The target is a bacterial DUF5606 domain-containing protein.

Target sequence: MEFNKIIAVTGKPGLFEILSQTKTGVIVKSIVDGKRFPITATHNVSLLENIAIYTYEEEVPLAKIFKNIADKEDNKEAISHKESAAKLTEYFSEILPDFDEERVYASNIKKVIQWYNTLAKANFDFNTLAVEAVTAEEEE

Starting nanobody, numbered sequentially along the chain: QLQLVESGGGLVQAGGSLRLSCTASGSPLKQGWFRQGPGKEREFVAYIFVIFGTPYYADSVKGRFTISRDNAKNTLYLQMNSLKSEDTAVYYCAAFTIETGSRWVWGKGTRVTVSS

Predicted complex (target, then binder):
């Protein structure tokens, strides 16, 4: 499972891995239930590798945030995304102490934690994120 | 077998514009541009999530550069406006396919020189 192939789809819960490309879209597999189906250009799709969280100084890529959570949790699941907004925000402050509280809402934090736990349950290798975050160069 | 053919580099005065082109021989999932300035490491510039048309930009080029794609010609464009001396670099077209895994495939590069 490659992080640069993981997407979120507006209106569809969970995360999806791109398996193949078609003329009008992609075939994905749900990371939660393994079901495969097409996603087309009419859907609103976000690549996780391009998502970032605002801090007061810069935007921090989601991959780095996931690596930080994984380091804290020894690659296991984090706290439940169903915890109170206060508890989720306190947890997130340990992960990203300088996040921009005016731009980053509790609902965003909940989603980040939910996505992390989805990947952790699927046995995603978070150590690959450290390599991907450091190297943008082609491997030979 | 993905191949990339770049064009459009050259010499331009600061504040000027250039348009880079890159034609791909395959069906990329992502296609974009990286650059390497003198004595610097290669850095991300922009890419497009091809089928969905979604562009992504480095902060240093937001508002000045526009990435677009003609899918019928399998050709990526980078419109560079308001060029600065720090934009001087070799610009590499890059593409990513599901078949190549997590690796970008690189073109040979095209040089852009911005003079003051």
């Amino acid at each position: 499972m490659e992080f640069n192939k993981i997407i979120a789809v507006t209106g569809k819960p969970g995360l999806f891995e791109i398996l193949s490309q078609t003329k009008t879209g992609v075939i994905v597999k749900s990371i939660v239930d393994g079901k495969r189906f097409p996603i087309t250009a009419t859907h609103n799709v976000s690549l996780l590798e391009n998502i970032a969280i605002y801090t007061y100084e810069e935007e921090v890529p989601l991959a780095k945030i996931f690596k930080n959570i994984a380091d804290k949790e020894d690659n296991k699941e984090a706290i439940s995304h169903k915890e109170s907004a206060a508890k989720l925000t306190e947890y997130f402050s340990e992960i990203l102490p300088d996040f921009d509280e005016e731009r980053v809402y509790a609902s965003n934090i909940k989603k980040v934690i939910q996505w992390y736990n989805t990947l952790a349950k699927a046995n995603f290798d978070f150590n690959t994120l450290a390599v991907e975050a450091v190297t943008a160069e082609e491997e030979e | 077998q993905l191949q990339l053919v770049e064009s459009g580099g050259g010499l331009v005065q600061a504040g000027g514009s250039l348009r880079l082109s890159c034609t791909a021989s395959g069906s990329p999932l992502k296609q974009g541009w990286f650059r390497q300035g003198p004595g610097k490491e290669r850095e991300f510039v922009a890419y497009i999530f091809v089928i969905f048309g979604t562009p992504y930009y480095a902060d240093s080029v937001k508002g000045r550069f526009t990435i677009s794609r003609d899918n019928a010609k399998n050709t990526l464009y980078l419109q560079m406006n308001s060029l600065k001396s720090e934009d001087t670099a070799v610009y590499y077209c890059a593409a990513f396919t599901i078949e190549t895994g997590s690796r970008w495939v690189w073109g040979k590069g095209t040089r852009v020189t911005v003079s003051s």

All structures and binding outcomes here are predictions from modeled complexes, not measurements.

## Trial 1: F49I

Relative to the starting design, F49I reduces predicted binding. The binder's Phe49 rests on a hydrophobic patch formed by target Ile18, Val45 and Leu47, and the variant has no reliable modeled placement. Isoleucine is also hydrophobic, so the ring's size or flat shape probably matters. The starting design remains the current lead.

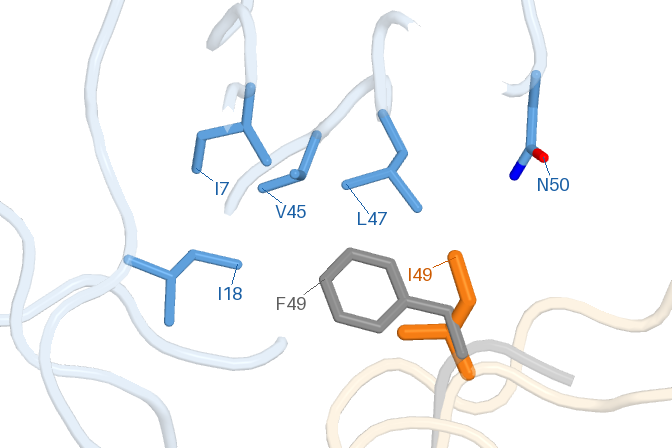
F49I beside target Ile18, Val45 and Leu47, with the old side chain gray, the new one orange and target residues blue. Throughout, dashed lines are the polar contacts of just the one model drawn; a bond that most other predictions lack is treated as absent in the text.

## Trial 2: K30G+F49Y

With K30G+F49Y in place, predicted binding falls. The binder's Lys30 hydrogen-bonds to the target's Asn4 backbone, lies against Leu47 and forms a salt bridge with Glu49. Glycine removes that side chain, while tyrosine brings a hydroxyl to the hydrophobic patch. The new complex is uncertain, and either change could be responsible.

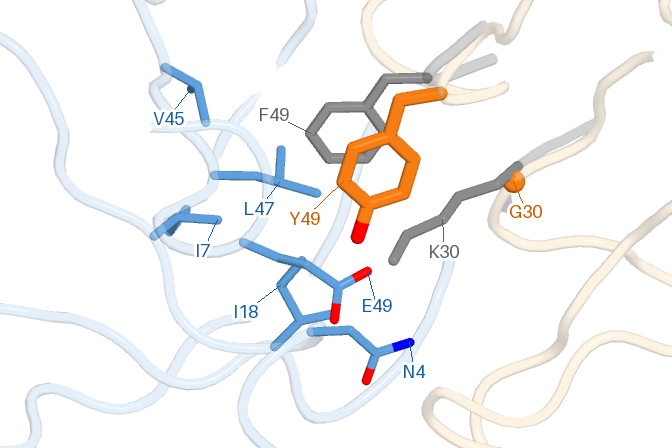
K30G+F49Y with target Asn4, Ile18, Val45, Leu47 and Glu49.

## Trial 3: K30N+I98W

Given K30N+I98W, the binder is expected to bind worse. Asparagine cannot supply Lys30's salt bridge, and tryptophan may crowd the target stretch from Ile18 to Gln21, where the binder's Ile98 sits. No dependable pose emerges, and the two effects cannot be separated.

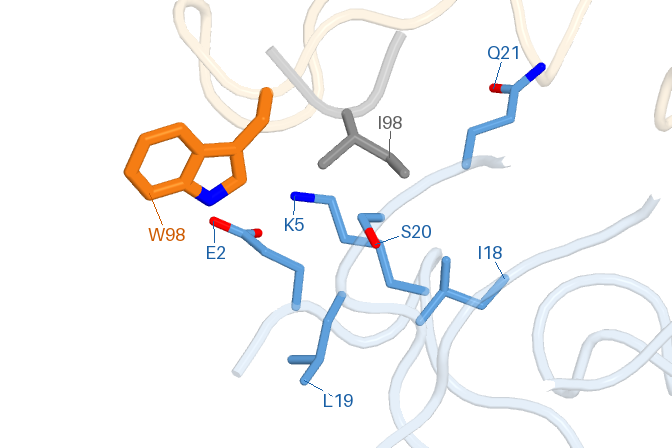
I98W laid onto the earlier design's pose, near target Ile18, Leu19, Ser20 and Gln21.

## Trial 4: F52H

Compared with the current lead, F52H produces looser predicted binding. The binder's Phe52 nestles among target Val26, Ile39, Thr40, Ala41 and Val45. This largely nonpolar surface probably suits the smaller, more polar histidine less well, though the variant's contacts are unresolved.

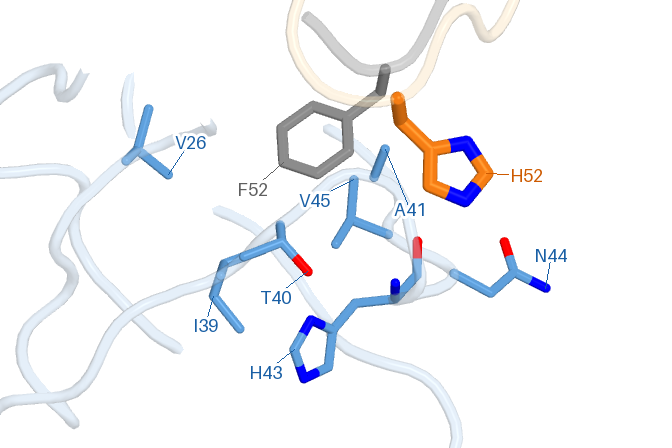
F52H among target Val26, Ile39, Thr40, Ala41 and Val45.

## Trial 5: I51Y

I51Y weakens predicted binding. The binder's Ile51 fits against target Gln21 and Gly25, and the tyrosine variant cannot be placed with confidence. Contact with a glycine means a close approach to the backbone, which may leave too little room for a ring.

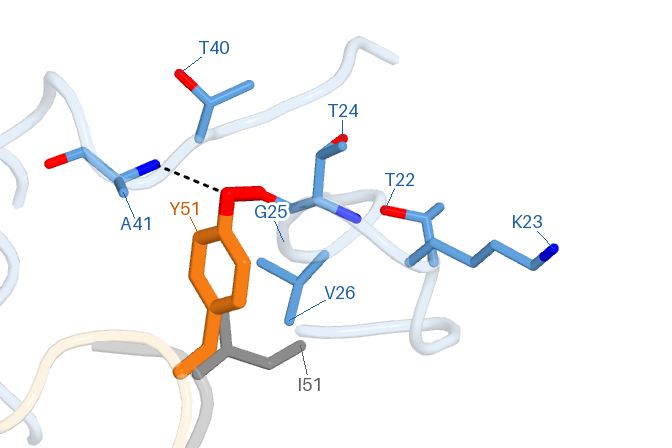
I51Y beside the target segment from Thr22 to Val26.

## Trial 6: Y56D+F96L

The predicted effect of Y56D+F96L is to reduce binding. In the current lead, Tyr56 contacts target Asn50, and Phe96 contacts target Asn4 and Lys5. Both rings go, and aspartate may be repelled by target Glu49, next to Asn50. The variant's pose is unsettled, and neither change can be blamed alone.

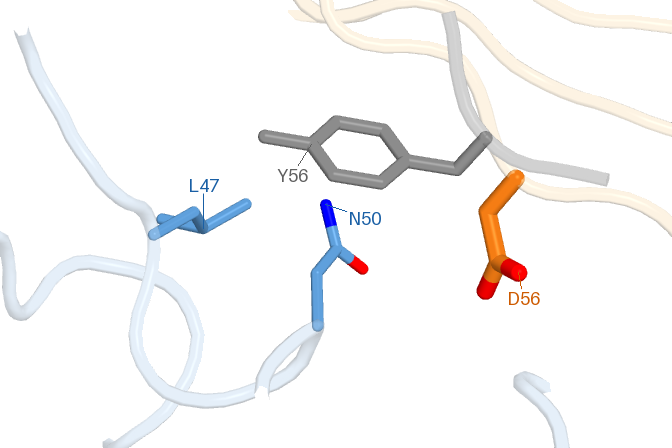
Y56D with target Leu47 and Asn50.

## Trial 7: S27K+Y56H

With S27K+Y56H, modeled binding drops. The binder's Ser27 only grazes target Gln21, but a long lysine may fit poorly there. Histidine may also cover target Asn50 less well than Tyr56 does. There is no trustworthy pose to distinguish these explanations.

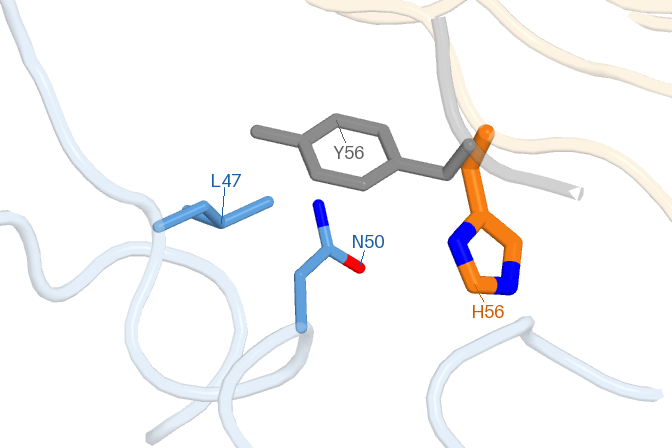
Y56H with target Leu47 and Asn50.

## Trial 8: K30D

A binder carrying K30D is expected to bind worse. Aspartate puts a negative charge where Lys30 pairs with target Glu49, and its side chain cannot donate the hydrogen bond to target Asn4. Repulsion and lost contacts are plausible causes, although the new arrangement is uncertain.

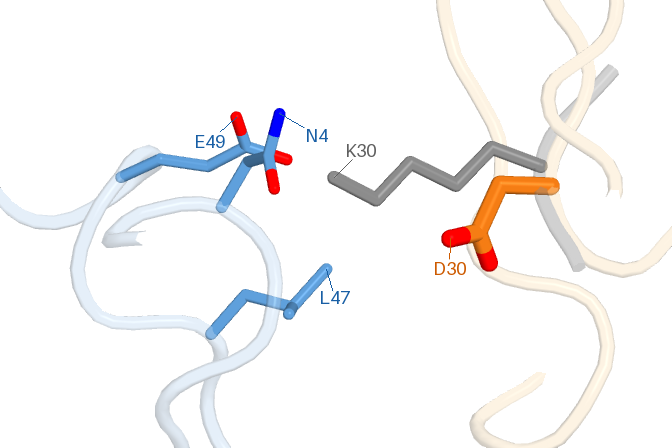
K30D laid onto the earlier design's pose, with target Asn4, Leu47 and Glu49.

## Trial 9: F96Q

Against the current lead, F96Q produces far tighter predicted binding. Where Phe96 leans on target Asn4 and Lys5, glutamine hydrogen-bonds to Asn4, suggesting that this polar loop prefers a polar partner. Elsewhere, the binder's Gly101 gains a backbone hydrogen bond to Asn4 and its Phe49 reaches target Ile7, while its Ile98 loses contact with target Leu19 and Gln21. This variant becomes the current lead.

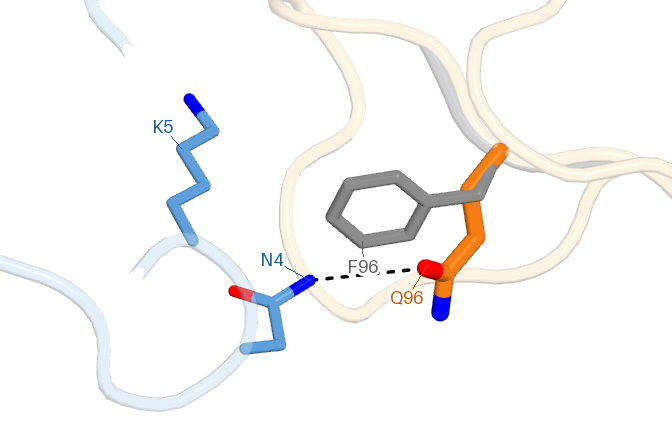
F96Q beside target Asn4 and Lys5.

## Trial 10: F49A+I98T

F49A+I98T greatly weakens predicted binding. Alanine removes the ring that covers target Ile7, Ile18, Val45 and Leu47. Threonine replaces the binder's Ile98, which touches target Ser20 and makes a backbone hydrogen bond to target Lys5. No convincing complex forms in the model. Losing the ring is a likely cause, given F49I, but I98T may contribute.

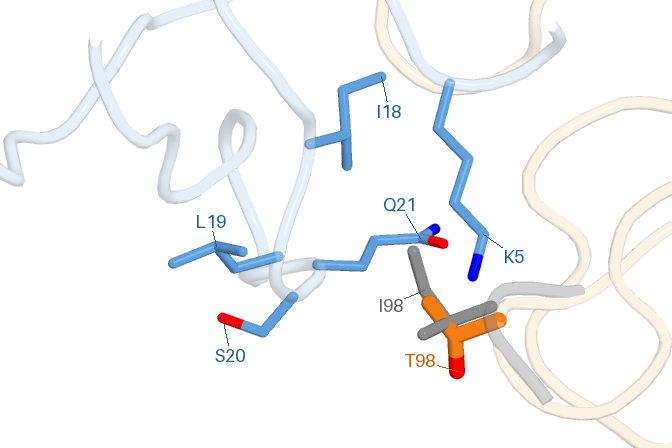
I98T laid onto the earlier design's pose, near target Lys5 and Ile18 through Gln21.

## Trial 11: I51V+S102Y

What I51V+S102Y does to predicted binding is improve it. Valine keeps Ile51's contacts with target Gln21 and Gly25. Where Ser102 only brushes target Glu2 and Asn4, tyrosine lies against both, reaches Glu132 and hydrogen-bonds to the target's Phe3 backbone. The added contacts offer an explanation, but neither change is tested alone. Both join F96Q in the current lead.

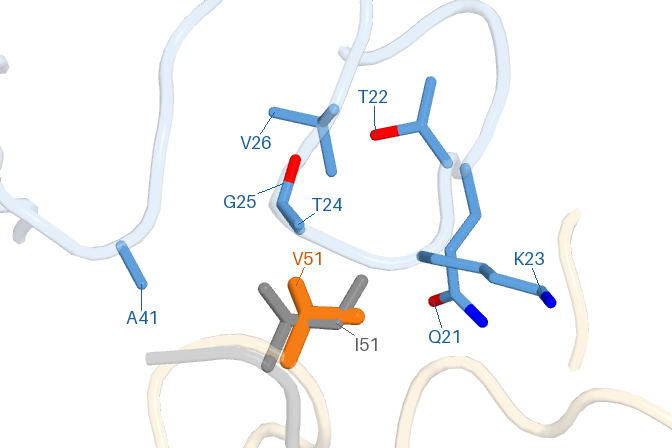
I51V beside target Gln21, Gly25 and their neighbors.

## Trial 12: Q96L

With Q96L in place, predicted binding falls sharply. Leucine loses the hydrogen bond to target Asn4 and finds no lasting contact. The binder also loses Phe49's contact with target Ile7 and the backbone hydrogen bonds from Ile98 to target Lys5 and Gly101 to target Asn4. New contacts from binder Leu29 to target Gln21 and binder Tyr102 to Lys5 do not compensate. Glutamine's hydrogen bond appears to help seat the surrounding interface.

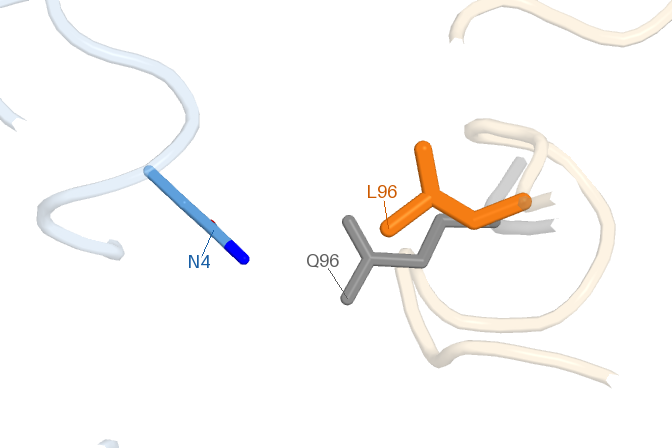
Q96L beside target Asn4.

## Trial 13: S27Q+K30N

Given S27Q+K30N, the binder is expected to bind far worse. Ser27 has only a glancing contact with target Gln21, whereas Lys30 engages target Asn4, Leu47 and Glu49. Losing lysine is the likelier cause, but the changes come together and the variant's placement is unreliable.

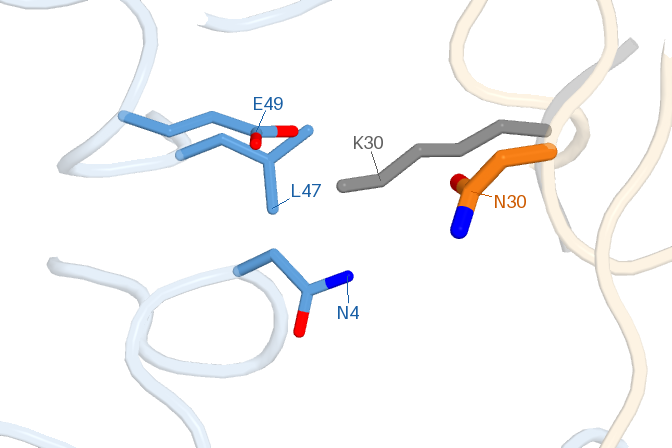
K30N laid onto the earlier design's pose, with target Asn4, Leu47 and Glu49.

## Trial 14: G101L+W104N

Compared with the current lead, G101L+W104N gives much looser predicted binding. The binder's Gly101 makes a backbone hydrogen bond to target Asn4, while its Trp104 only skims target Ala136 and Glu138. Leucine might disturb the binder's loop, or tryptophan might support its shape. With no dependable pose, the contacts do not settle the cause.

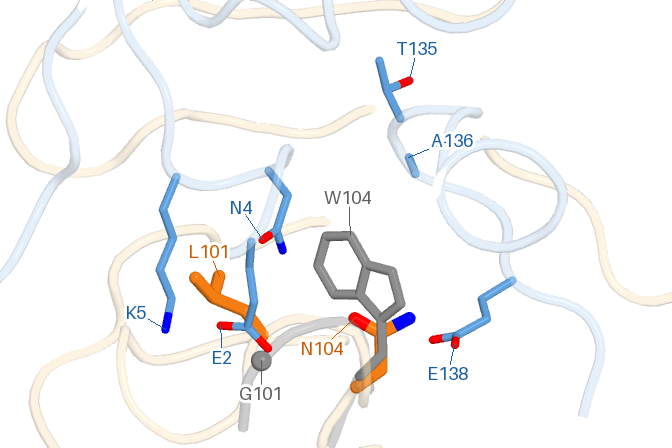
G101L+W104N laid onto the earlier design's pose, with target Asn4, Ala136 and Glu138.

## Trial 15: T54L

T54L strengthens predicted binding. The binder's Thr54 has no consistent target contact, and leucine just reaches target Val45. It may extend the hydrophobic surface of binder Phe49 and Phe52, but so light a contact does not fully explain the gain. T54L is carried into the current lead.

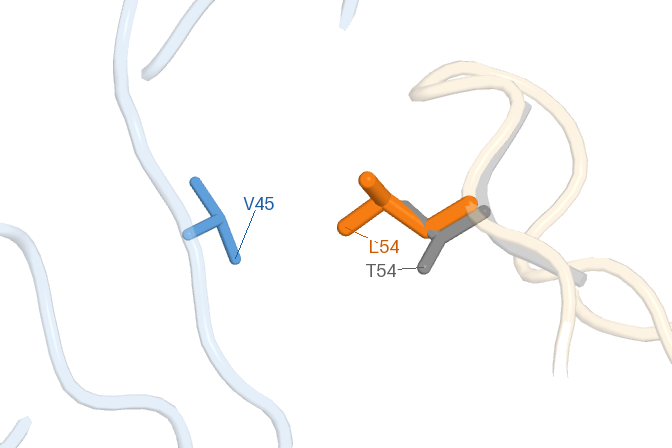
T54L beside target Val45.

## Trial 16: K30R

The modeled effect of K30R is to reduce binding. Arginine keeps the salt bridge with target Glu49 and the hydrogen bond to the Asn4 backbone, but rests against Asn4 instead of Leu47. The binder's Phe49 also loses target Ile7. Charge alone seems insufficient here, and lysine's shape probably fits better.

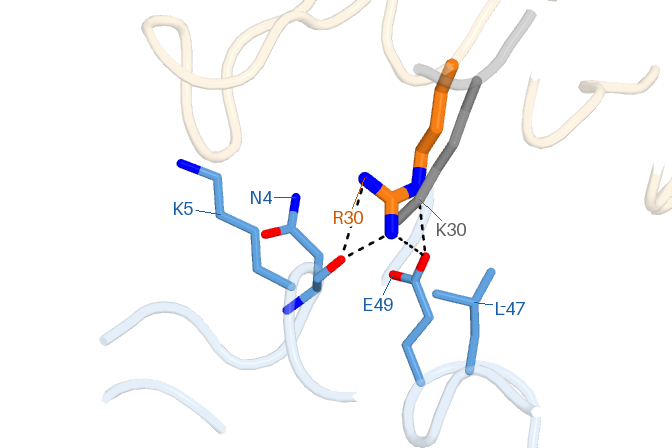
K30R with target Asn4, Lys5, Leu47 and Glu49.

## Trial 17: K30L

With K30L, predicted binding drops steeply. Leucine loses both the salt bridge and the hydrogen bond, and scarcely reaches target Leu47. The backbone hydrogen bond to target Lys5 shifts from binder Ile98 to Gly101, while binder Leu29 and Ile98 gain contacts with target Lys5 and Ile18, respectively. These apparently cannot replace lysine's polar interactions.

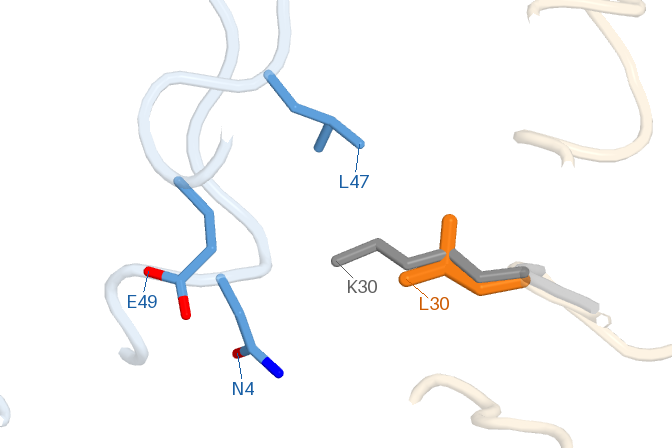
K30L with target Asn4, Leu47 and Glu49.

## Trial 18: G101R+R103S

Given G101R+R103S, the binder is expected to bind about as well as the current lead. Arg101 keeps the backbone hydrogen bond to target Asn4 and adds a salt bridge with target Glu2. Backbone hydrogen bonds to target Lys5 now come from binder Thr100 and Arg101 instead of Ile98. Serine gives up Arg103's salt bridge with target Glu140 and only brushes Glu139. Gains and losses may cancel, and neither change is kept.

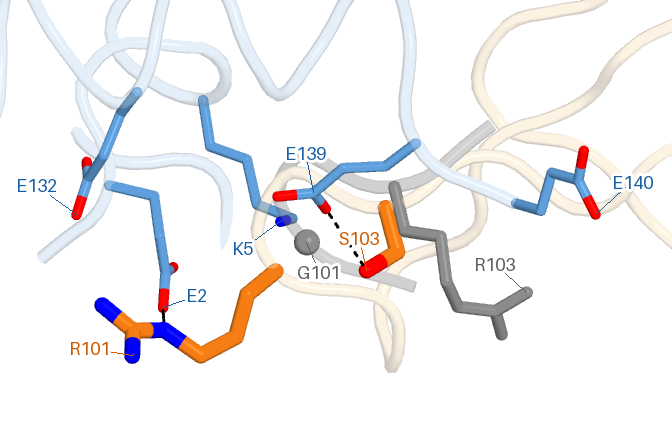
G101R+R103S with target Glu2, Lys5, Glu139 and Glu140.

## What the predictions favor

The best design in the series is I51V+T54L+F96Q+S102Y, with a confidently modeled interface and far better predicted binding than the start.

Final sequence: QLQLVESGGGLVQAGGSLRLSCTASGSPLKQGWFRQGPGKEREFVAYIFVVFGLPYYADSVKGRFTISRDNAKNTLYLQMNSLKSEDTAVYYCAAQTIETGYRWVWGKGTRVTVSS

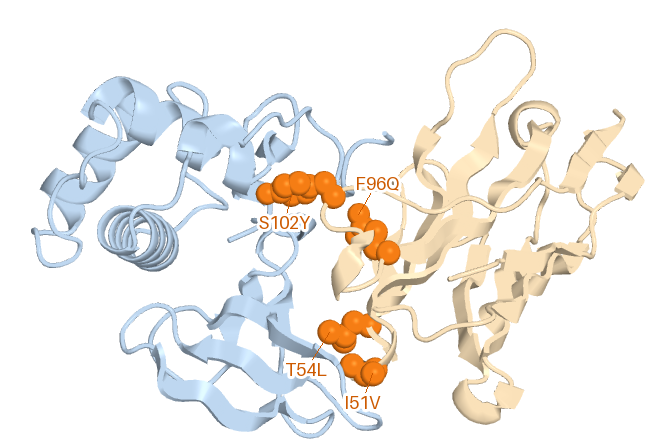
The whole final complex, with the target pale blue, the binder pale orange and the side chains of I51V+T54L+F96Q+S102Y as orange spheres.

The predictions favor a binder that pairs hydrophobic packing with well-placed polar groups. Phenylalanine is preferred at binder position 49, against target Ile7, Ile18 and Leu47, and at 52, against target Val26, Ile39 through Ala41, and Val45. Beside them, a compact valine or isoleucine suits position 51 and leucine suits 54.

On the polar side, the binder's Lys30 links target Glu49 to the Asn4 backbone and outranks every replacement tried. Binder Gln96, Tyr102 and the backbone at 98 and 101 engage the target loop from Glu2 to Lys5, although Tyr102's benefit is seen only alongside I51V. The binder's Tyr47 hydrogen-bonds to target Glu49 and Asn50 but is never varied.

The predictions argue against replacing the binder's Lys30, even with arginine, and against losing the ring at 49 or placing histidine at 52, tyrosine at 51 or a hydrophobic side chain at 96. Binder Ser27, Tyr56, Ile98 and Trp104 are sensible to keep, though the evidence for each comes only from paired changes.